Q: The target is a GST N-terminal domain-containing protein: MKAPQKVKLTYFNIEGVAEKVRLALLLTGTPFEDERIAFPQWAEMKPKTPYGQLPVMKIDDGEEFAQSGAMLRWAGRLGDSSLYPVEDAKKVMEIEEVLGLCDDLSKAWGPALYISMAPQNFGYPPEFSKTDEGKAKVKELREKFVAEKLPDLMKYFGSKLKKHGGDKFLCGDKPTIADLTAVPLFRNFQKGHIDFVPKDCLDKYEDICAYIKRFMELPPVAEWYASKA

The starting minibinder is: GSMSMKEAIEEGEKELKEKFKDDPLKFEVAFDLFKKFLRIVGALAGVNVDNENEESPIYQSAFDFLLLNLDKEESLSDYVPDII

Co-folded model of the target and the binder:
């Protein structure tokens, strides 16, 4: 695959679903414009985007692409293609399997996360989260996820690490786009920004915590996050 | 520009109290949503949300977005799923 001369990625000034794409471009050594828009700009920009969504990406002044998963897979093939080695069908299937586990996590967690911010998307009135019933529902959903779903998910990701010796990455000795997706998702549980989700809720999964640290200590990754501080 | 989370909460409270001075329930709902929004976007922008005095452009961006909604019929909740 030919290296692009110009890549522009547009998202908000947050990690979100764009972070995995930024990491892929970074780790493949692909220069890119990391365009971060302010929230007030979104209303005017939204109807100009392909699907009314961010992120969007332009390659070599070409058409604008959407869907962070497509961008991730495209970017993972750049450089030496080690992030997404499409010539190795078995490795690609393993990477896609782990990406599926990431999707499972996001789908299981989404309602518990977003019901307090957008209750109308879950069939509740806008004021629901301020009511005693709404607060109790949010607590129930989040605590149940942490107590029941999270342990199973951590076990599944841990078994992927163990398949590769336990001291490397989810799909082998080198990072792949699966790691670029999983690590930001895991770190969101450690930030302490979500009621009823203790910032130490991952601490008992020692293999997962060691894995996160191992990824974050990769020199280009560490430099990336230090430059954002 | 840049604000701390504390500054954005204080200025947002003032603006929302004035907008909803005749509707205390709407004020409480809007203010609660704004505070949750700040905490989430701060964390996703890499801010230590336990330090309410840490300044970030993300809080200024969120406050400017609140002001935009005050001038229009749209509400912050209409854009939360698209932003987060």
């Amino acid at each position: 695959m030919k290296a692009p001369q110009k890549v522009k990625l547009t998202y908000f000034n947050i990690e979100g679903v764009a972070e995995k794409v930024r990491l892929a471009l970074l780790l493949t050594g692909t220069p890119f414009e990391d365009e971060r828009i302010a929230f007030p700009q979104w209303a005017e920009m939204k109807p100009k985007t392909p699907y009314g969504q961010l992120p969007v990406m332009k390659i070599d002044d070409g058409e604008e692409f959407a869907q962070s998963g497509a961008m991730l897979r495209w970017a993972g093939r750049l450089g030496d293609s080690s992030l997404y080695p499409v010539e190795d069908a078995k490795k690609v299937m393993e990477i896609e399997e782990v990406l599926g586990l990431c999707d499972d996590l996001s789908k299981a967690w989404g309602p518990a996360l977003y019901i307090s911010m957008a209750p109308q998307n879950f069939g509740y009135p806008p004021e629901f989260s301020k009511t005693d019933e709404g607060k109790a529902k949010v607590k129930e959903l989040r605590e149940k996820f942490v107590a029941e779903k999270l342990p199973d998910l951590m076990k599944y990701f841990g078994s992927k690490l163990k398949k590769h010796g336990g001291d490397k990455f989810l799909c082998g000795d080198k990072p792949t786009i699966a790691d670029l997706t999983a690590v930001p998702l895991f770190r969101n549980f450690q930030k302490g920004h979500i009621d009823f989700v203790p910032k130490d809720c991952l601490d008992k999964y020692e293999d997962i915590c060691a894995y996160i640290k191992r990824f974050m200590e990769l020199p280009p990754v560490a430099e990336w996050y230090a430059s954002k501080a | 520009g840049s604000m701390s989370m504390k500054e954005a909460i204080e200025e947002g409270e003032k603006e929302l109290k004035e907008k909803f001075k005749d509707d205390p329930l709407k004020f409480e709902v809007a203010f609660d949503l704004f505070k949750k929004f700040l905490r989430i976007v701060g964390a996703l922008a890499g801010v230590n949300v336990d330090n309410e005095n840490e300044e970030s452009p993300i809080y200024q961006s969120a406050f400017d977005f609140l002001l935009l909604n005050l001038d229009k019929e749209e509400s912050l909740s209409d854009y939360v799923p698209d932003i987060i």

Where do they meet?

A: Binder helix 2 lies against target Met117, Lys130 and His193, helix 3 covers Phe39 and Pro40, and helix 4 reaches Trp42, Lys46 and Tyr114. None of these binders has been made or assayed; all structures and outcomes are predictions.

Q: Each round mutates the best binder so far, the parent sequence. What happens to predicted binding with A45P?

A: It likely drops sharply. Binder Ala45 grazes target Asn13 and Ile14, and with proline no reliable complex emerges. Proline lacks a backbone NH and may distort helix 2.

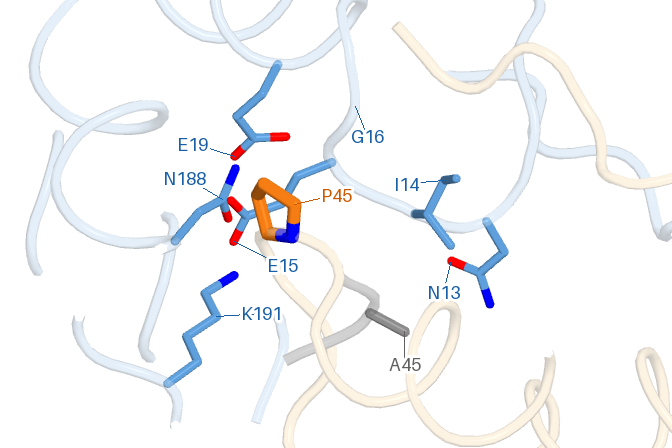
A45P overlaid on the parent's pose, old side chain gray and new orange, with target residues including Asn13 and Ile14 in blue. In every panel, a dashed line is a polar contact in that particular model; some don't hold up in repeat predictions, and the text doesn't count them.

Q: How do K36R and A45V affect the favorability of binding?

A: It is predicted to fall steeply. Binder Lys36 rests on target Met117 and Ala45 sits by target Ile14, but the variant cannot be placed confidently. Either larger side chain might crowd the interface.

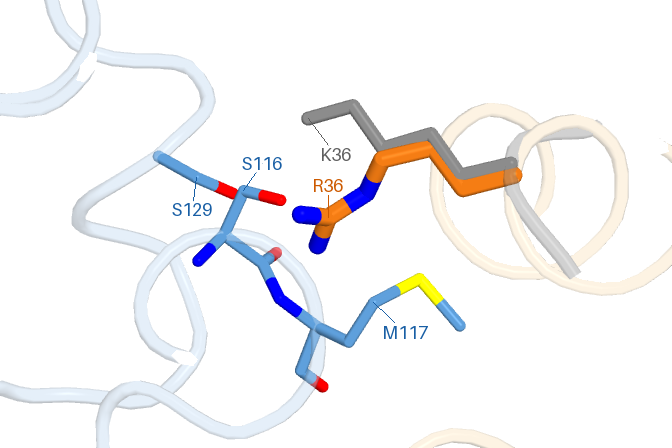
K36R overlaid on the parent's pose, near target Ser116 and Met117.

Q: How does F37M compare with the parent sequence in computed affinity?

A: It falls far short in the prediction. Binder Phe37 spans target Phe39 and Met117, while methionine reaches only Phe39. The broad, rigid ring probably fills this hydrophobic space better.

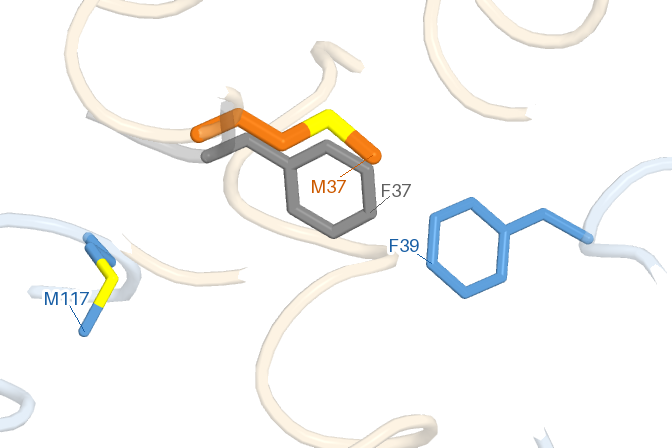
F37M with target Phe39 and Met117.

Q: Is L44Q an upgrade?

A: Yes, a predicted upgrade, and it is carried forward. Like leucine, binder Gln44 touches target Ile14 and shares a backbone hydrogen bond with Glu15. It adds hydrogen bonds to target Asn188 and the Gly16 backbone, suggesting that its amide satisfies polar groups that leucine cannot.

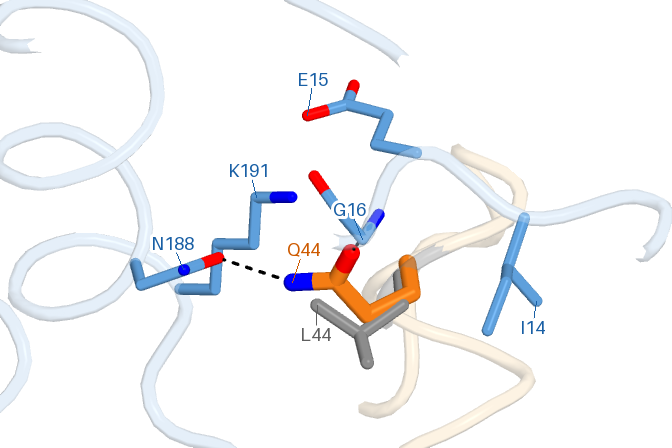
L44Q with target Ile14, Glu15, Gly16 and Asn188.

Q: Would D32Q be expected to raise or lower binding?

A: Lower it greatly, most likely. Binder Asp32 lies against target Lys130, whereas glutamine finds no lasting partner. The negative charge may help hold helix 2 near that lysine.

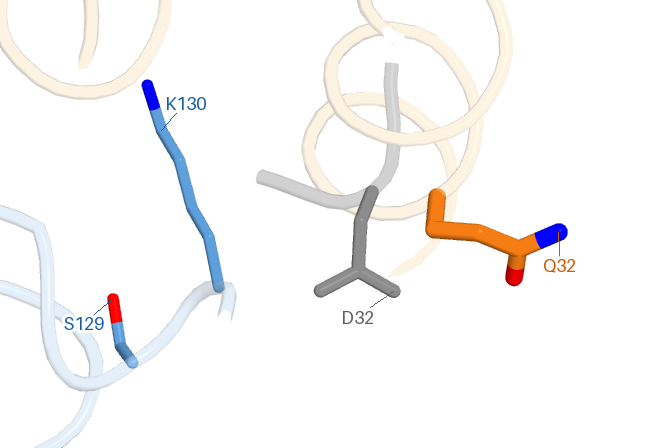
D32Q with target Ser129 and Lys130.

Q: Should I expect D32Y with L68M to boost binding?

A: No, expect a large decline. In the parent, Asp32 meets target Lys130 and Leu68 meets target Pro40; the variant has no dependable placement. Losing the charge may hurt again, though the methionine could contribute.

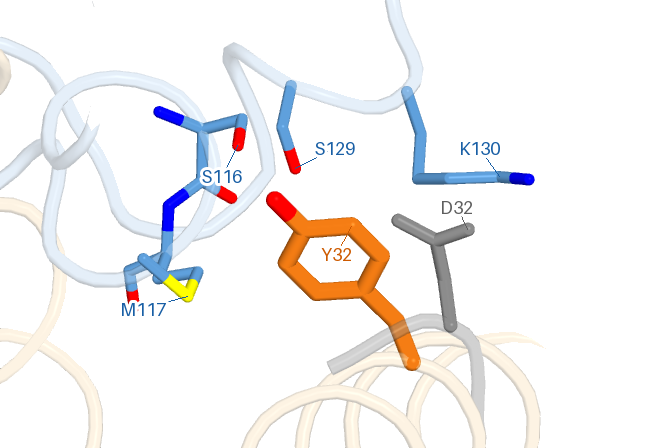
D32Y overlaid on the parent's pose, near target Met117 and Lys130.

Q: What happens to predicted binding with V29D and D82Y?

A: It likely goes down. Binder residue 29 keeps target Lys130 but loses Glu127, which may repel aspartate. Binder Tyr82 still touches target Trp42 but gives up the salt bridge to Lys46. Either loss could matter.

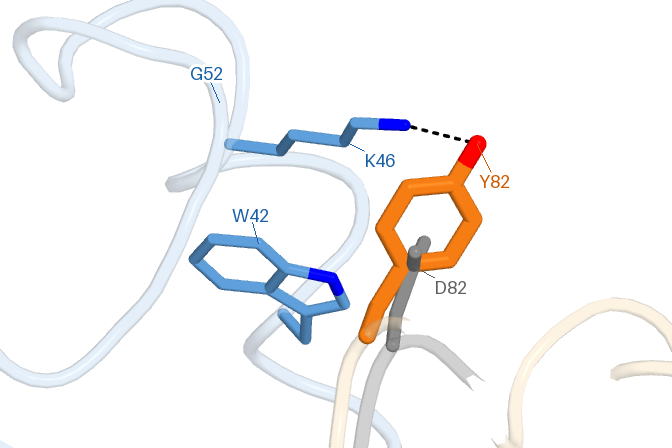
D82Y with target Trp42 and Lys46.

Q: How do K36Y and I58V affect the favorability of binding?

A: It is computed to drop sharply, with no trustworthy bound arrangement. Tyrosine puts a bulky ring where binder Lys36 meets target Met117, and valine shortens binder Ile58, which contacts target Asn13, Ile14 and Phe39. Their effects cannot be separated.

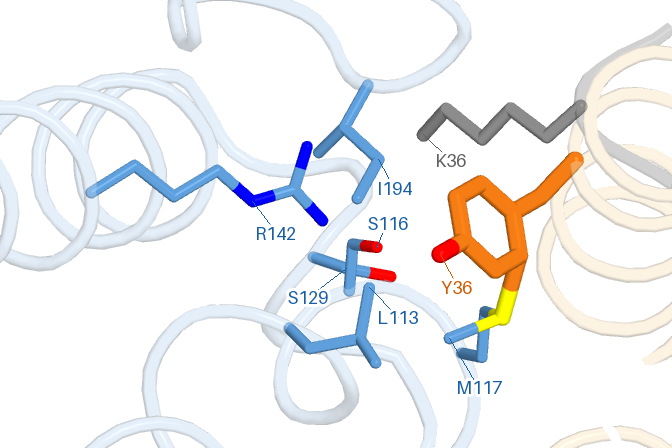
K36Y with target Ser116 and Met117.

Q: How does L25M with A45T compare with the parent sequence?

A: Its predicted affinity falls far short, and its position on the target is uncertain. Binder Leu25 originally touches target Glu127. Branched threonine may fit poorly where binder Ala45 skims target Asn13 and Ile14, but neither mutation is isolated.

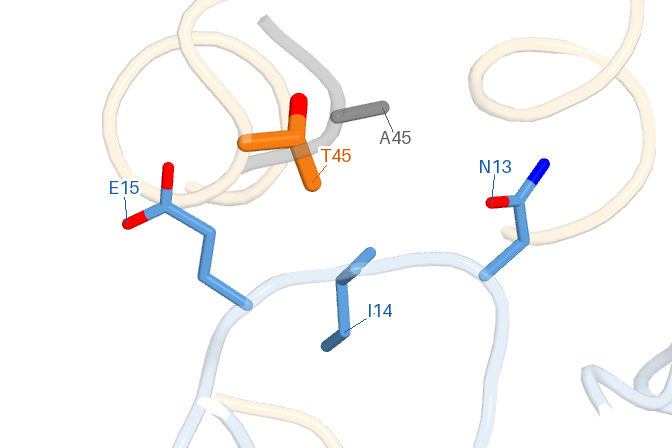
A45T with target Asn13, Ile14 and Glu15.

Q: Is A30Q with E74Q an upgrade?

A: Yes, the modelled binding improves, and both join the parent sequence. Neither binder position, 30 in helix 2 or 74 in a loop, holds a target contact before or after, so the contacts do not explain the gain.

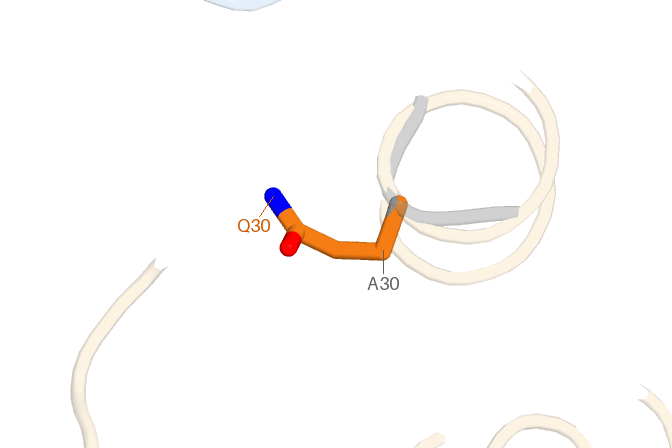
A30Q, with no target residue close enough to draw.

Q: Would S77L with I83F be predicted to raise or lower binding?

A: Lower it considerably, most likely. Binder residue 77 only brushes target Met117 and Gln120 either way. Binder Phe83 keeps target Phe12 and Phe39 and adds Trp42, but binder Ser61 stops packing against target Phe39. The larger ring may disturb its neighbors.

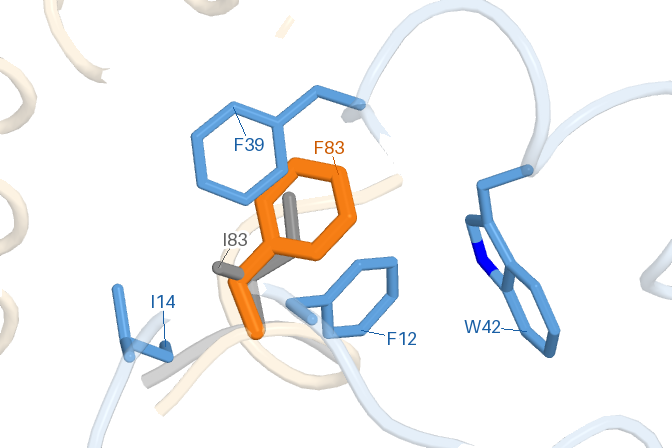
I83F with target Phe12, Phe39 and Trp42.

Q: Should I expect D78Y with P81H to boost binding?

A: Yes, a boost is likely, and both helix 4 mutations are kept. Binder Pro81 hardly reaches target Asn121, while histidine hydrogen-bonds to it and packs against it and Tyr114. Binder residue 78 goes from no stable contact to grazing target Lys46. The contacts suggest a role for histidine's polar ring, but the gain belongs to the pair.

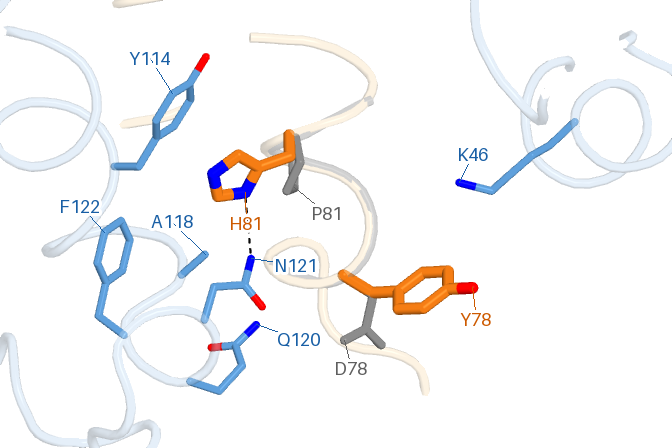
P81H and D78Y with target Lys46, Tyr114 and Asn121.

Q: What happens to predicted binding with F65Y?

A: It likely goes down. Both rings sit on target Phe39 and Pro40, but binder helix 4 loses some packing with target Trp42 and Tyr114. How a hydroxyl on helix 3 would cause that is unclear.

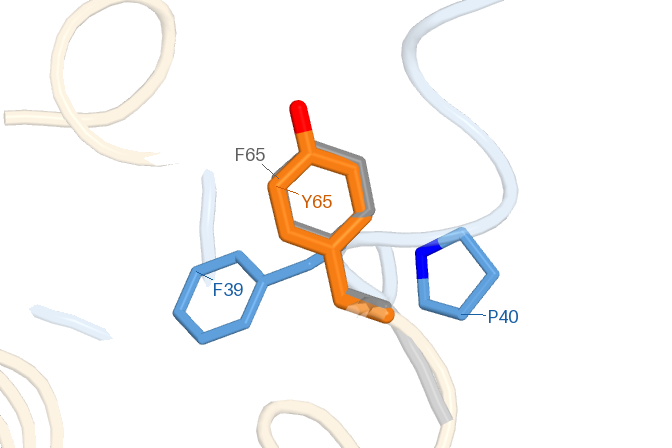
F65Y with target Phe39 and Pro40.

Q: How do R39Y and D64S affect the favorability of binding?

A: It is predicted to plunge, leaving no convincing complex. Binder Arg39 hydrogen-bonds to the target's Gly192 backbone, while binder Asp64 only skims target Pro40. Tyrosine may be unable to replace that bond, although serine's share is unknown.

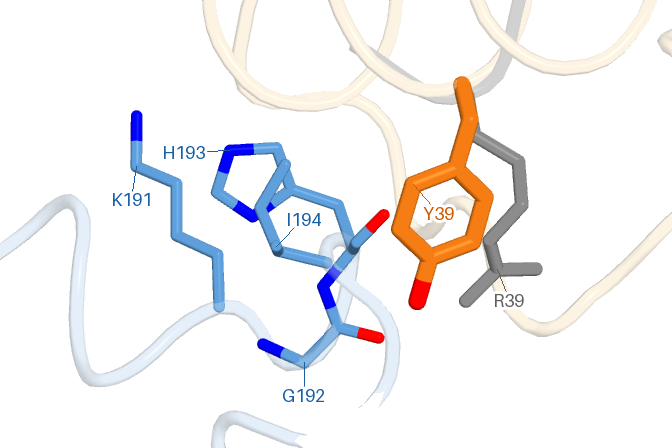
R39Y overlaid on the parent's pose, near target Gly192 and His193.

Q: How does I83W with I84F compare with the parent sequence?

A: It falls far short in predicted affinity. Binder Trp83 keeps target Phe12 and Phe39 and adds a backbone hydrogen bond to Tyr11. Binder Phe84 gains target Ile14 but loses the hydrogen bond to Tyr114. Binder Ser61 and Ala62 lose packing on target Phe39, so the added bulk may displace helix 3.

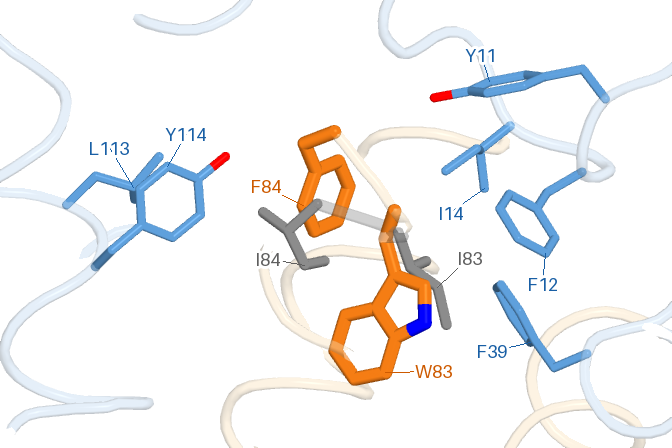
I83W and I84F with target Tyr11, Phe12, Phe39 and Tyr114.

Q: Is A45L with I58M an upgrade?

A: No, it is a large predicted downgrade, without a reliable binding mode. Binder Ala45 and Ile58 both face target Asn13 and Ile14, where there may be little room for longer side chains.

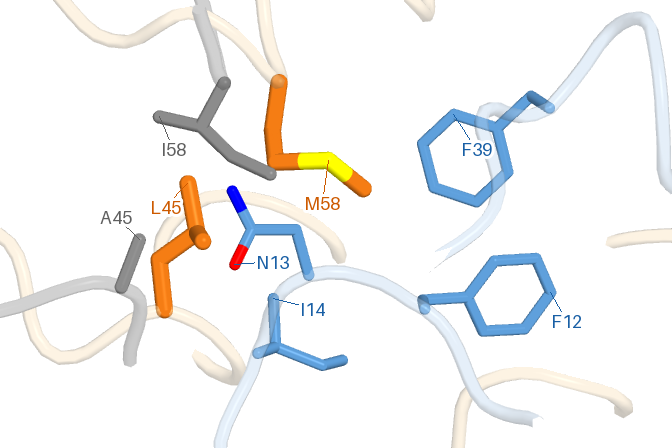
I58M and A45L with target Asn13, Ile14 and Phe39.

Q: Would E28L be expected to raise or lower binding?

A: Lower it greatly, most likely. Either side chain at binder position 28 just grazes target Lys130, and binder Ile40 loses target Ile194. Lost charge attraction is possible, but the contacts explain little of so large a drop.

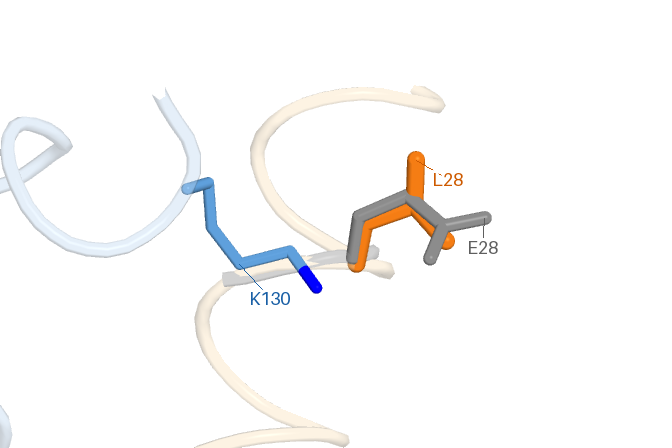
E28L with target Lys130.

Q: Should I expect D32I with R39K to boost binding?

A: No, expect a steep decline. Binder Ile32 still touches target Lys130, without the charge. Binder Lys39 trades the bond to target Gly192 for a salt bridge with Asp195, and binder Glu28 gains one with target Lys130. The new bridges apparently do not repay the losses.

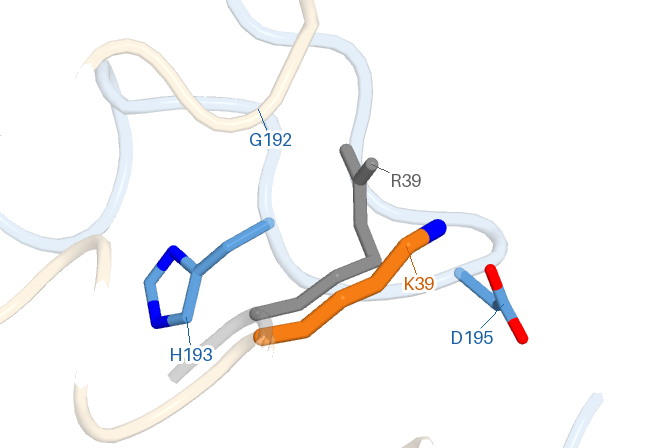
R39K with target Gly192 and Asp195.

Q: Which design comes out best?

A: The one carrying A30Q, L44Q, E74Q, D78Y and P81H, predicted to bind far better than the start, with a confidently modelled interface: GSMSMKEAIEEGEKELKEKFKDDPLKFEVQFDLFKKFLRIVGAQAGVNVDNENEESPIYQSAFDFLLLNLDKEQSLSYYVHDII

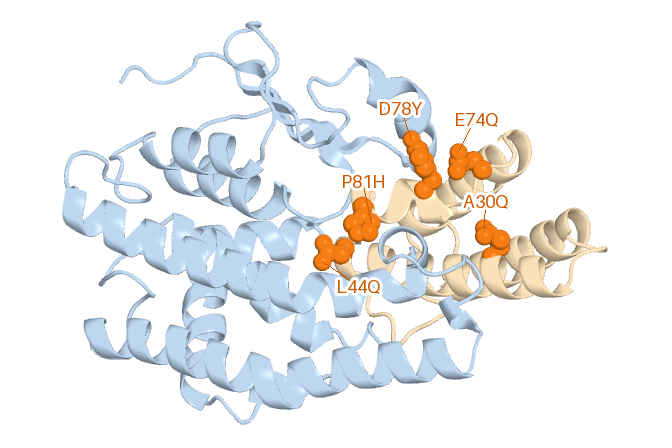
The final complex, target pale blue and binder pale orange, with side chains that differ from the start as orange spheres.

Q: What does this target want from a binder?

A: The predictions favor a close-fitting hydrophobic center: binder Phe37, Val41, Ile58, Phe65 and Ile83 around target Phe39, and binder Leu33, Ile40 and Val80 on target Met117.

Around it, they favor well-placed polar groups, most clearly binder Gln44, reaching target Gly16 and Asn188. They also favor acidic binder residues 28 and 32 near target Lys130. Paired mutations give less direct support to binder His81 at target Asn121, binder Arg39 at target Gly192, and binder Asp82 at target Lys46.

In the binder, they disfavor proline at 45, methionine at 37 and tyrosine at 65. Larger side chains at 45, 83 and 84 also fare poorly, though only seen in paired mutations, and extra contacts alone do not ensure better predicted binding.